Biochemist: Our target is a DUF2187 domain-containing protein, and the sequence shown may be only one domain of it. The binder is a nanobody of 119 residues. Both chains are numbered sequentially as shown, so the nanobody does not follow an antibody scheme.

Target: MKGWEINYNNNKVTVENRWFGERLYVNGELQDELIGVASRARLWGKLSTGEEIKVTLGGIFKIHCRIFIDQKLVSSD

Starting nanobody: QVQLAETGGGLVQPGGARTLSCAASESISRFNFLGWYRQAPGKPRELVAEIQKSGVLNYGDSLKGRFTISRDNAANTVNLQMNNLAPEDTALYYCNAWGREGNEKLNYWGQGTQVTVSS

Folding the sequences together gives this model.
């Protein structure tokens, strides 16, 4: 299991990449989940103040996680 | 496609109460977020209340304590109880549902129901 976590605008945003799926949490609460084995995934959620979160996971050699808030990239691994 | 139909709007006196209901054409259990937004003339649309997939409830900051959101999976509705209404609550109230289909986001809005609080 691989994970990423950021704090943005007093929100804790957590992304998990598990063997059989991906999850997005905001402040510890599950926002989105994708089940299955996939090389690419997108997850969506919201900050407590309503801003949209988009997460993209994917990569050929290493899984990269990008977190967008209101379409602005705020974290890239 | 999913259709959302709001009912319960109308004219209400200050201090009054009103329940809005949103009926969905598909099961509401499939959505990650179910909620109500409102828009007054000349103002941006703002969150009133939402139910997250986990069951967590969020309310707009100015609306805590007066508004309660709930869902009825059997009736396939999302309801908003509004209490102690004031002229500032006058707005077009929209039902919203969004979630995922495969690797894509699906987002649906109702046409809105007008709530008018007399002064």

Where does the nanobody sit, and how firm is the evidence?

Structural biologist: It covers a mostly stranded face of the target, running from Glu29 to Leu34 and from Arg42 to Glu52. That face mixes acidic residues (Glu29, Asp32, Glu52), basic ones (Arg42, Lys46) and an exposed aromatic, Trp44. The nanobody reaches it with all three CDRs and some framework. Structures and binding effects alike come from computation, not from experiment, so whether any design really binds is unknown. The starting design is our first baseline.

Biochemist: Trial 1 makes two replacements: phenylalanine 33 to methionine in CDR1, and tryptophan 98 to arginine in CDR3. What happens?

Structural biologist: The pair is predicted to weaken binding, so the baseline stays. In the baseline, binder Phe33 lies against target Gln31, Gly45 and Lys46, while binder Trp98 covers target Trp44, Lys46 and Glu52. The variant has no reliable modelled pose, so its new contacts can't be read. Losing aromatic surface may contribute, but the trial cannot say which replacement matters.

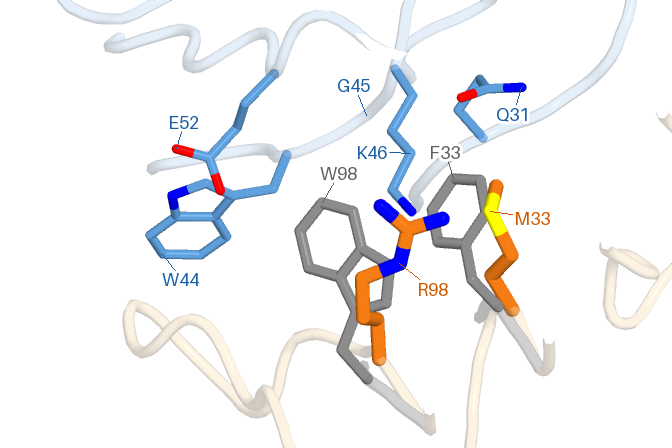
Phenylalanine 33 to methionine and tryptophan 98 to arginine, laid onto the earlier design's pose near target Gln31, Trp44, Gly45, Lys46 and Glu52; old side chains are gray, new ones orange and target residues blue. Each close-up shows one of several predicted models, with close polar atoms joined by dashes; the discussion ignores those that don't recur across predictions.

Biochemist: Trial 2 takes asparagine 32 to histidine, in CDR1.

Structural biologist: Predicted affinity is lower, and the baseline is unchanged. Binder Asn32 hydrogen-bonds to the backbone of target Gln31 and to target Asp32. With histidine the model does not settle on a dependable pose, so the contacts leave the drop unexplained.

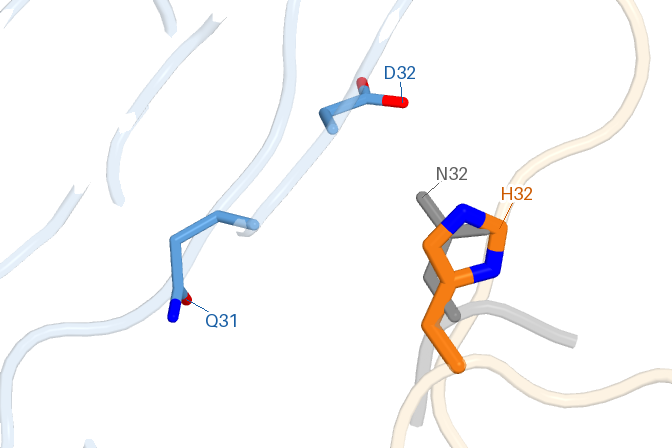
Asparagine 32 to histidine, beside target Gln31 and Asp32.

Biochemist: Trial 3 joins asparagine 58 to serine, in CDR2, with tryptophan 98 to phenylalanine, in CDR3.

Structural biologist: The modelled interface improves, and both replacements are carried into the new baseline. Binder Phe98 still covers target Trp44, Lys46 and Glu52, and now meets Gly45 too. Binder position 58 has no steady contact before and only a marginal one, with target Ser48, after. The backbone of binder Asn103 also switches its hydrogen bond from target Arg42 to target Trp44. A smaller aromatic may fit this patch better, though the two replacements are never separated.

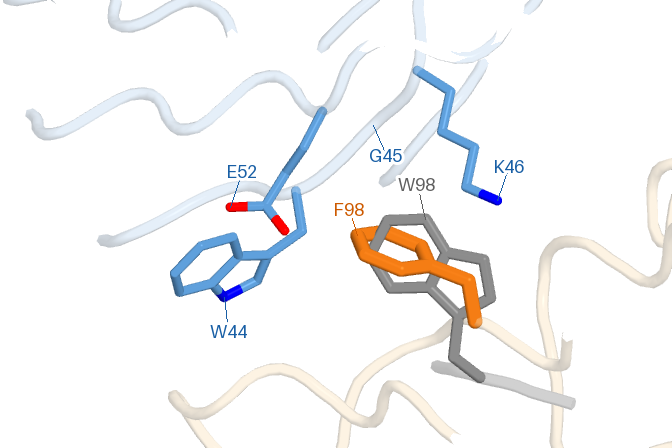
Tryptophan 98 to phenylalanine, with target Trp44, Gly45, Lys46 and Glu52.

Biochemist: Trial 4 returns to that CDR3 position: phenylalanine 98 to aspartate.

Structural biologist: Predicted affinity falls sharply, and the baseline holds. Phe98 was resting on target Trp44, Gly45, Lys46 and Glu52; the aspartate variant yields no pose worth interpreting. A likely reason is that a small, charged side chain cannot replace the aromatic surface lying against Trp44.

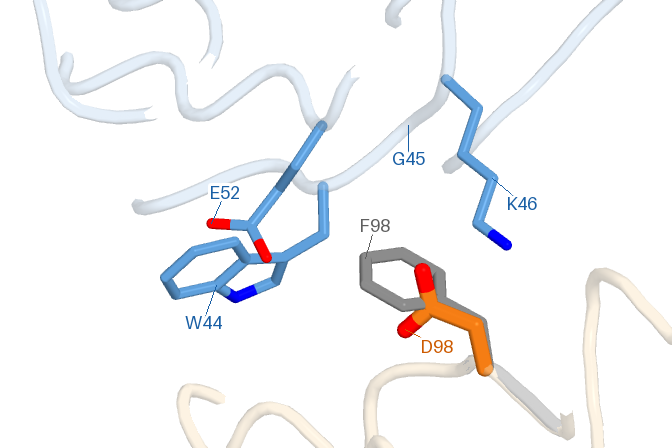
Phenylalanine 98 to aspartate, laid onto the earlier design's pose near target Trp44, Gly45, Lys46 and Glu52.

Biochemist: Trial 5 changes two other CDR3 residues, asparagine 103 to glutamate and lysine 105 to valine.

Structural biologist: This variant is expected to be a much weaker binder, so neither replacement is kept. Binder Asn103 hydrogen-bonds to the backbone of target Arg42 through its side chain and to target Trp44 through its own backbone. Binder Lys105 touches Trp44 and forms a salt bridge with target Glu52. No trustworthy pose emerges for the variant. Valine has no charge to offer Glu52, which may hurt, but the two effects can't be told apart.

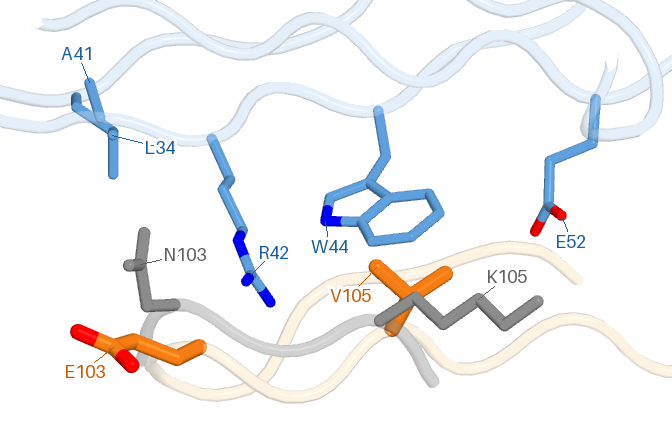
Asparagine 103 to glutamate and lysine 105 to valine, near target Leu34, Ala41, Arg42, Trp44 and Glu52.

Biochemist: Trial 6 is asparagine 107 to aspartate, near the end of CDR3.

Structural biologist: It is predicted to weaken binding severely, and the baseline stands. Binder Asn107 makes only slight contact with target Glu52, and the variant's own pose is too uncertain to read. The probable problem is repulsion, since aspartate brings a negative charge close to the negative Glu52.

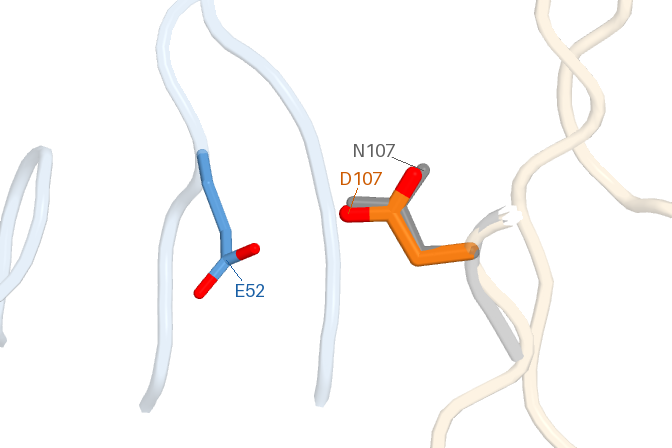
Asparagine 107 to aspartate, laid onto the earlier design's pose beside target Glu52.

Biochemist: Trial 7 goes back to CDR1 with asparagine 32 to arginine.

Structural biologist: Predicted affinity rises, and Arg32 joins the baseline. Asn32 had one hydrogen bond, to the backbone of target Gln31. Arg32 bonds to the backbones of both Leu30 and Gln31 and lies against both residues, plausibly because it is longer and has more hydrogen-bonding groups. Elsewhere, binder Gln52 gains a hydrogen bond to target Glu29, and binder Asn107 gains one to target Glu52. One blemish is that binder Glu50 now sits near Glu29, a like charge.

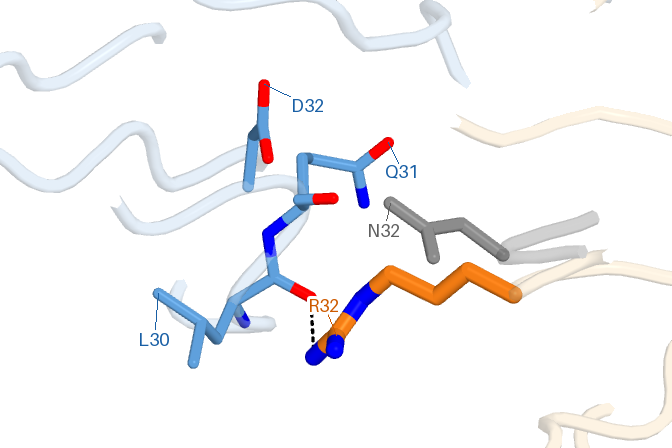
Asparagine 32 to arginine, with target Leu30, Gln31 and Asp32.

Biochemist: Trial 8 tests arginine 32 to tyrosine.

Structural biologist: The modelled interface deteriorates, so Arg32 remains. Tyr32 turns to target Asp32, which it touches and hydrogen-bonds, but it gives up Leu30 and Gln31. In the framework, binder Arg45 loses its hydrogen bond to the backbone of target Thr49, while binder Tyr37 gains one to the backbone of target Gly50. The new contacts apparently don't repay the lost ones.

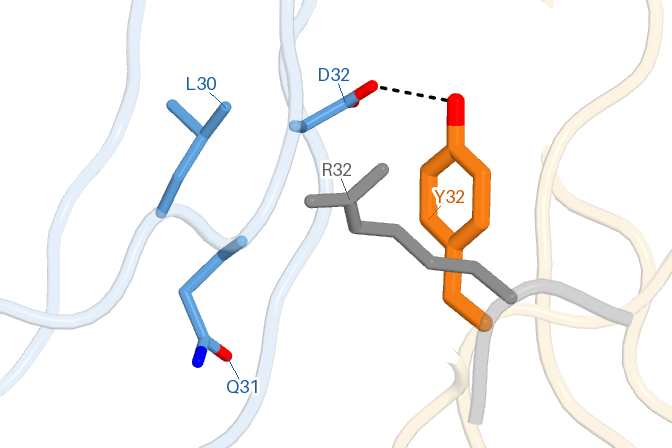
Arginine 32 to tyrosine, with target Leu30, Gln31 and Asp32.

Biochemist: Trial 9 moves one residue along CDR1: phenylalanine 33 to tyrosine.

Structural biologist: Predicted affinity is far lower, and Phe33 stays. Phe33 lies against target Gln31 and Lys46. Tyr33 keeps Gln31 and adds hydrogen bonds to the backbones of Leu30 and Gln31, but loses Lys46. Binder Arg32 also loses its bond to the Leu30 backbone, and binder Gln52 its bond to Glu29. The added hydroxyl may compete with neighboring residues, though that hardly accounts for so large a drop.

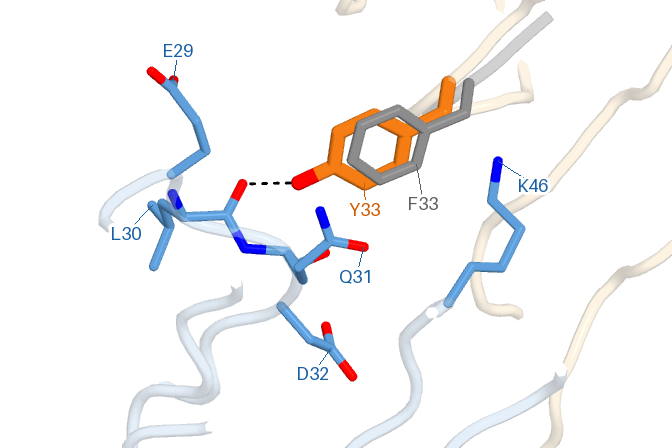
Phenylalanine 33 to tyrosine, near target Glu29, Leu30, Gln31, Asp32 and Lys46.

Biochemist: Trial 10 is in CDR2, valine 56 to lysine.

Structural biologist: This replacement is predicted to strengthen binding, and it enters the baseline. Val56 has no steady contact with the target in the previous baseline. Lys56 reaches target Glu29 and forms a salt bridge with it, a natural match of opposite charges. Binder Glu50 is also no longer flagged as close to Glu29, and binder Arg45 now touches target Gly50.

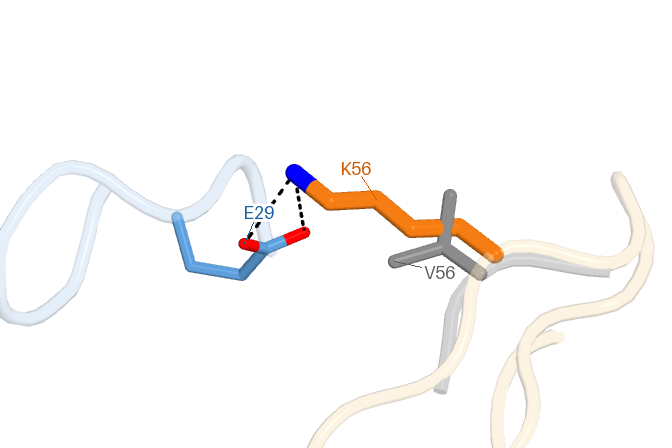
Valine 56 to lysine, beside target Glu29.

Biochemist: Trial 11 keeps the charge in CDR3 but changes its carrier: arginine 100 to lysine.

Structural biologist: The variant is expected to be a far weaker binder, and the baseline keeps Arg100. That arginine touches target Asp32, Leu34 and Trp44, forms a salt bridge with Asp32 and hydrogen-bonds to the backbone of Arg42. Lys100 retains the salt bridge and the contacts with Asp32 and Trp44, but loses Leu34 and the Arg42 bond. Lysine has fewer hydrogen-bonding groups, so it probably cannot do both jobs.

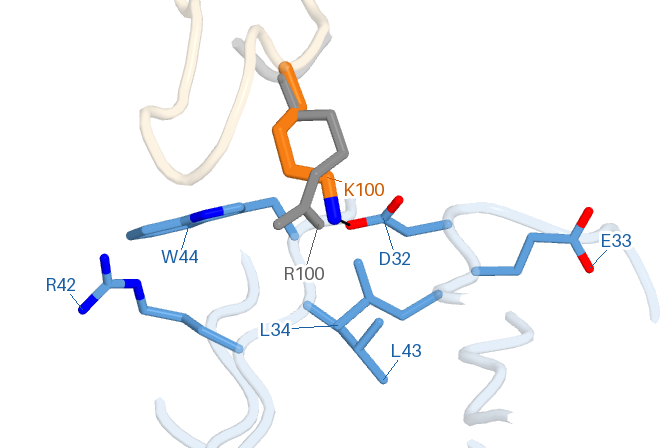
Arginine 100 to lysine, near target Asp32, Glu33, Leu34, Arg42, Leu43 and Trp44.

Biochemist: Trial 12 is phenylalanine 98 to asparagine, again in CDR3.

Structural biologist: Predicted affinity drops by a large margin, leaving the baseline as it was. Phe98 covers target Trp44, Gly45 and Lys46, and the asparagine variant has no pose we can rely on. Asparagine is uncharged, so the likely common fault with aspartate is the loss of a greasy aromatic surface.

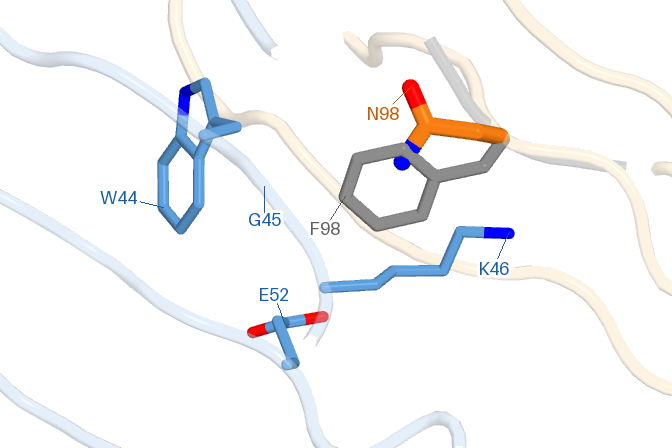
Phenylalanine 98 to asparagine, laid onto the earlier design's pose near target Trp44, Gly45, Lys46 and Glu52.

Biochemist: Trial 13 puts a large aromatic at the end of CDR3: asparagine 107 to tryptophan.

Structural biologist: It is predicted to weaken binding, so Asn107 stays. Asn107 hydrogen-bonds to target Glu52. Trp107 instead spreads over target Lys46, Glu51 and Glu52, but binder Asn96 loses its hydrogen bond to Lys46, and the backbone of binder Asn103 loses its bond to Trp44. The bulk of tryptophan may disturb these neighbors.

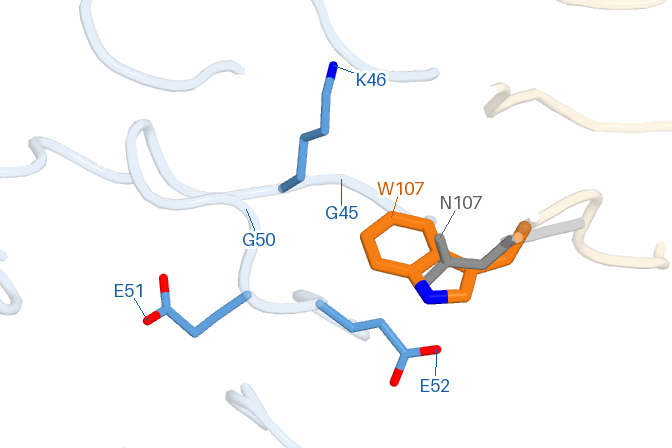
Asparagine 107 to tryptophan, with target Gly45, Lys46, Gly50, Glu51 and Glu52.

Biochemist: Trial 14 pairs arginine 32 to leucine, in CDR1, with arginine 100 to asparagine, in CDR3.

Structural biologist: Predicted affinity falls, and both arginines remain in the baseline. Leu32 touches only target Gln31 and makes no hydrogen bond. Asn100 bonds to the backbones of Gln31 and Trp44, but the salt bridge with Asp32 is gone. The whole pose also shifts. Losing two positive charges beside an acidic site may matter, but the shares can't be divided.

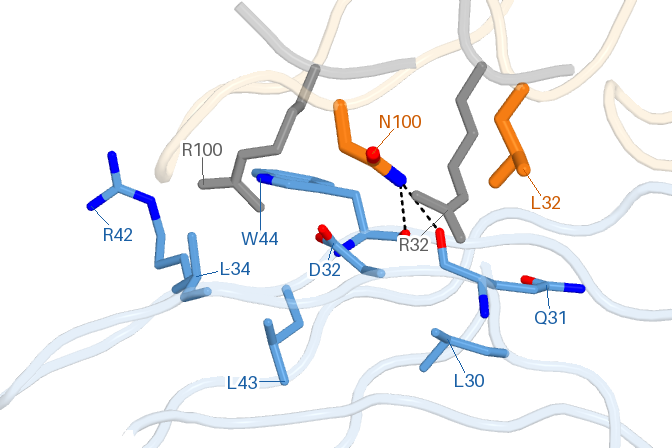
Arginine 32 to leucine and arginine 100 to asparagine, near target Leu30, Gln31, Asp32, Leu34, Arg42, Leu43 and Trp44.

Biochemist: Trial 15 is arginine 100 to tyrosine.

Structural biologist: The modelled interface deteriorates badly, and the baseline is retained. No dependable pose is available for Tyr100. Tyrosine lacks the positive charge that Arg100 offers target Asp32, which is a reasonable part of the explanation.

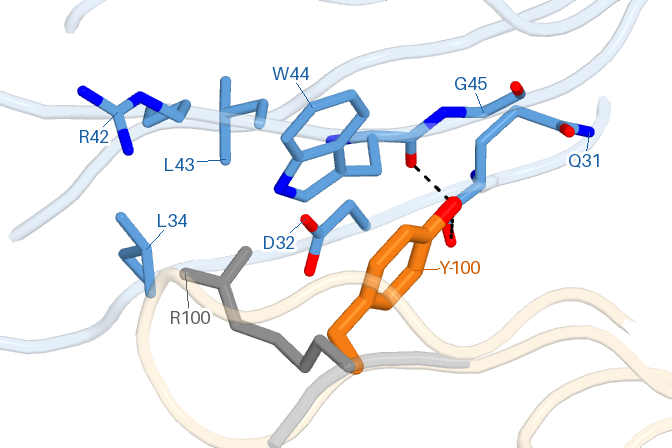
Arginine 100 to tyrosine, near target Gln31, Asp32, Leu34, Arg42, Leu43, Trp44 and Gly45.

Biochemist: Trial 16 is lysine 105 to arginine, in CDR3.

Structural biologist: Predicted affinity is essentially unchanged, so the baseline keeps Lys105. Either side chain touches target Trp44 and forms a salt bridge with target Glu52, as their shared positive charge would suggest. The model does drop the Asn103 backbone bond to Trp44 and the salt bridge between binder Glu104 and target Arg42, with no visible net cost.

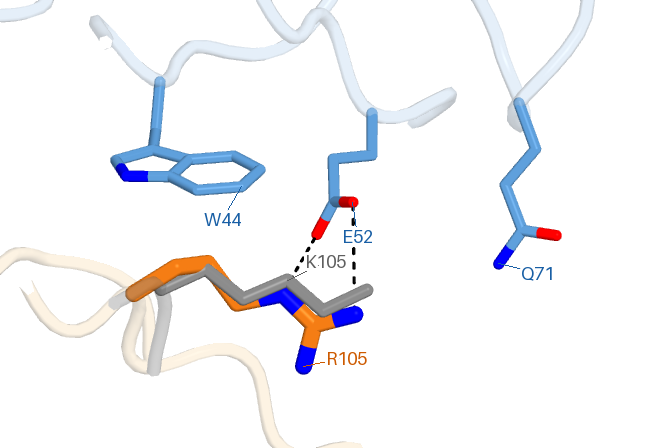
Lysine 105 to arginine, near target Trp44, Glu52 and Gln71.

Biochemist: Trial 17 is asparagine 103 to tyrosine, also in CDR3.

Structural biologist: Binding is predicted to stay about level, and Asn103 is kept. Tyr103 adds contact with target Leu34 and preserves the backbone hydrogen bond to Trp44. Against that, binder Lys56 loses some of its contact with Glu29. The gain and the loss may roughly cancel.

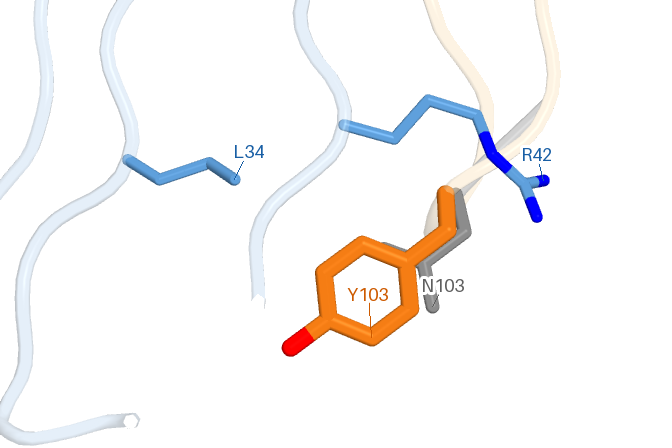
Asparagine 103 to tyrosine, near target Leu34 and Arg42.

Biochemist: Which design stands at the end?

Structural biologist: The baseline set in trial 10, which carries Arg32, Lys56, Ser58 and Phe98. Its predicted affinity is far higher than the starting design's, and its modelled interface is confident.

Final nanobody: QVQLAETGGGLVQPGGARTLSCAASESISRFRFLGWYRQAPGKPRELVAEIQKSGKLSYGDSLKGRFTISRDNAANTVNLQMNNLAPEDTALYYCNAFGREGNEKLNYWGQGTQVTVSS

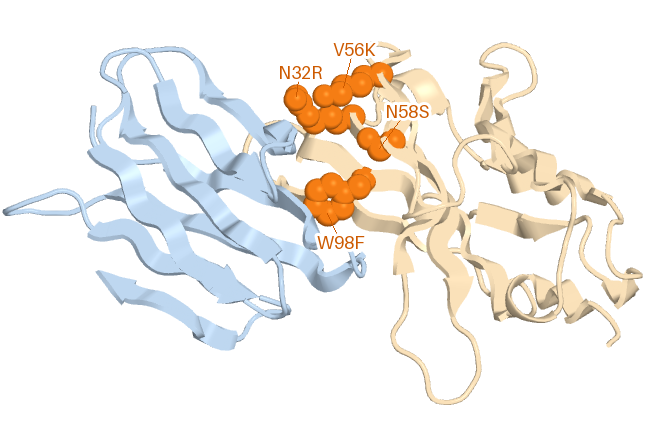
The whole final complex, with the target pale blue, the nanobody pale orange and the side chains that differ from the start shown as orange spheres.

Biochemist: So what does this target want from a binder?

Structural biologist: The predictions favor matching its charges around an aromatic center. At binder position 100, they favor arginine, which serves Asp32 and the Arg42 backbone together; lysine and tyrosine each cost a great deal. At 98, they favor phenylalanine against Trp44 and Lys46. Aspartate and asparagine fail there on their own, while the gain over tryptophan came alongside Ser58 and remains shared.

At 32, arginine suits the Leu30 and Gln31 backbones better than asparagine or tyrosine. At 33, phenylalanine is preferred to tyrosine; methionine was tried only in a pair. At 56, lysine answers Glu29. At 105, lysine and arginine serve equally well against Glu52, and valine's part in its paired loss is unresolved. Position 103 accepts asparagine or tyrosine.

At 107, asparagine is best kept: tryptophan is worse and aspartate much worse. The things to avoid are negative charge facing Glu52, polar side chains in place of Phe98, and any replacement for Arg100 that keeps only part of its work.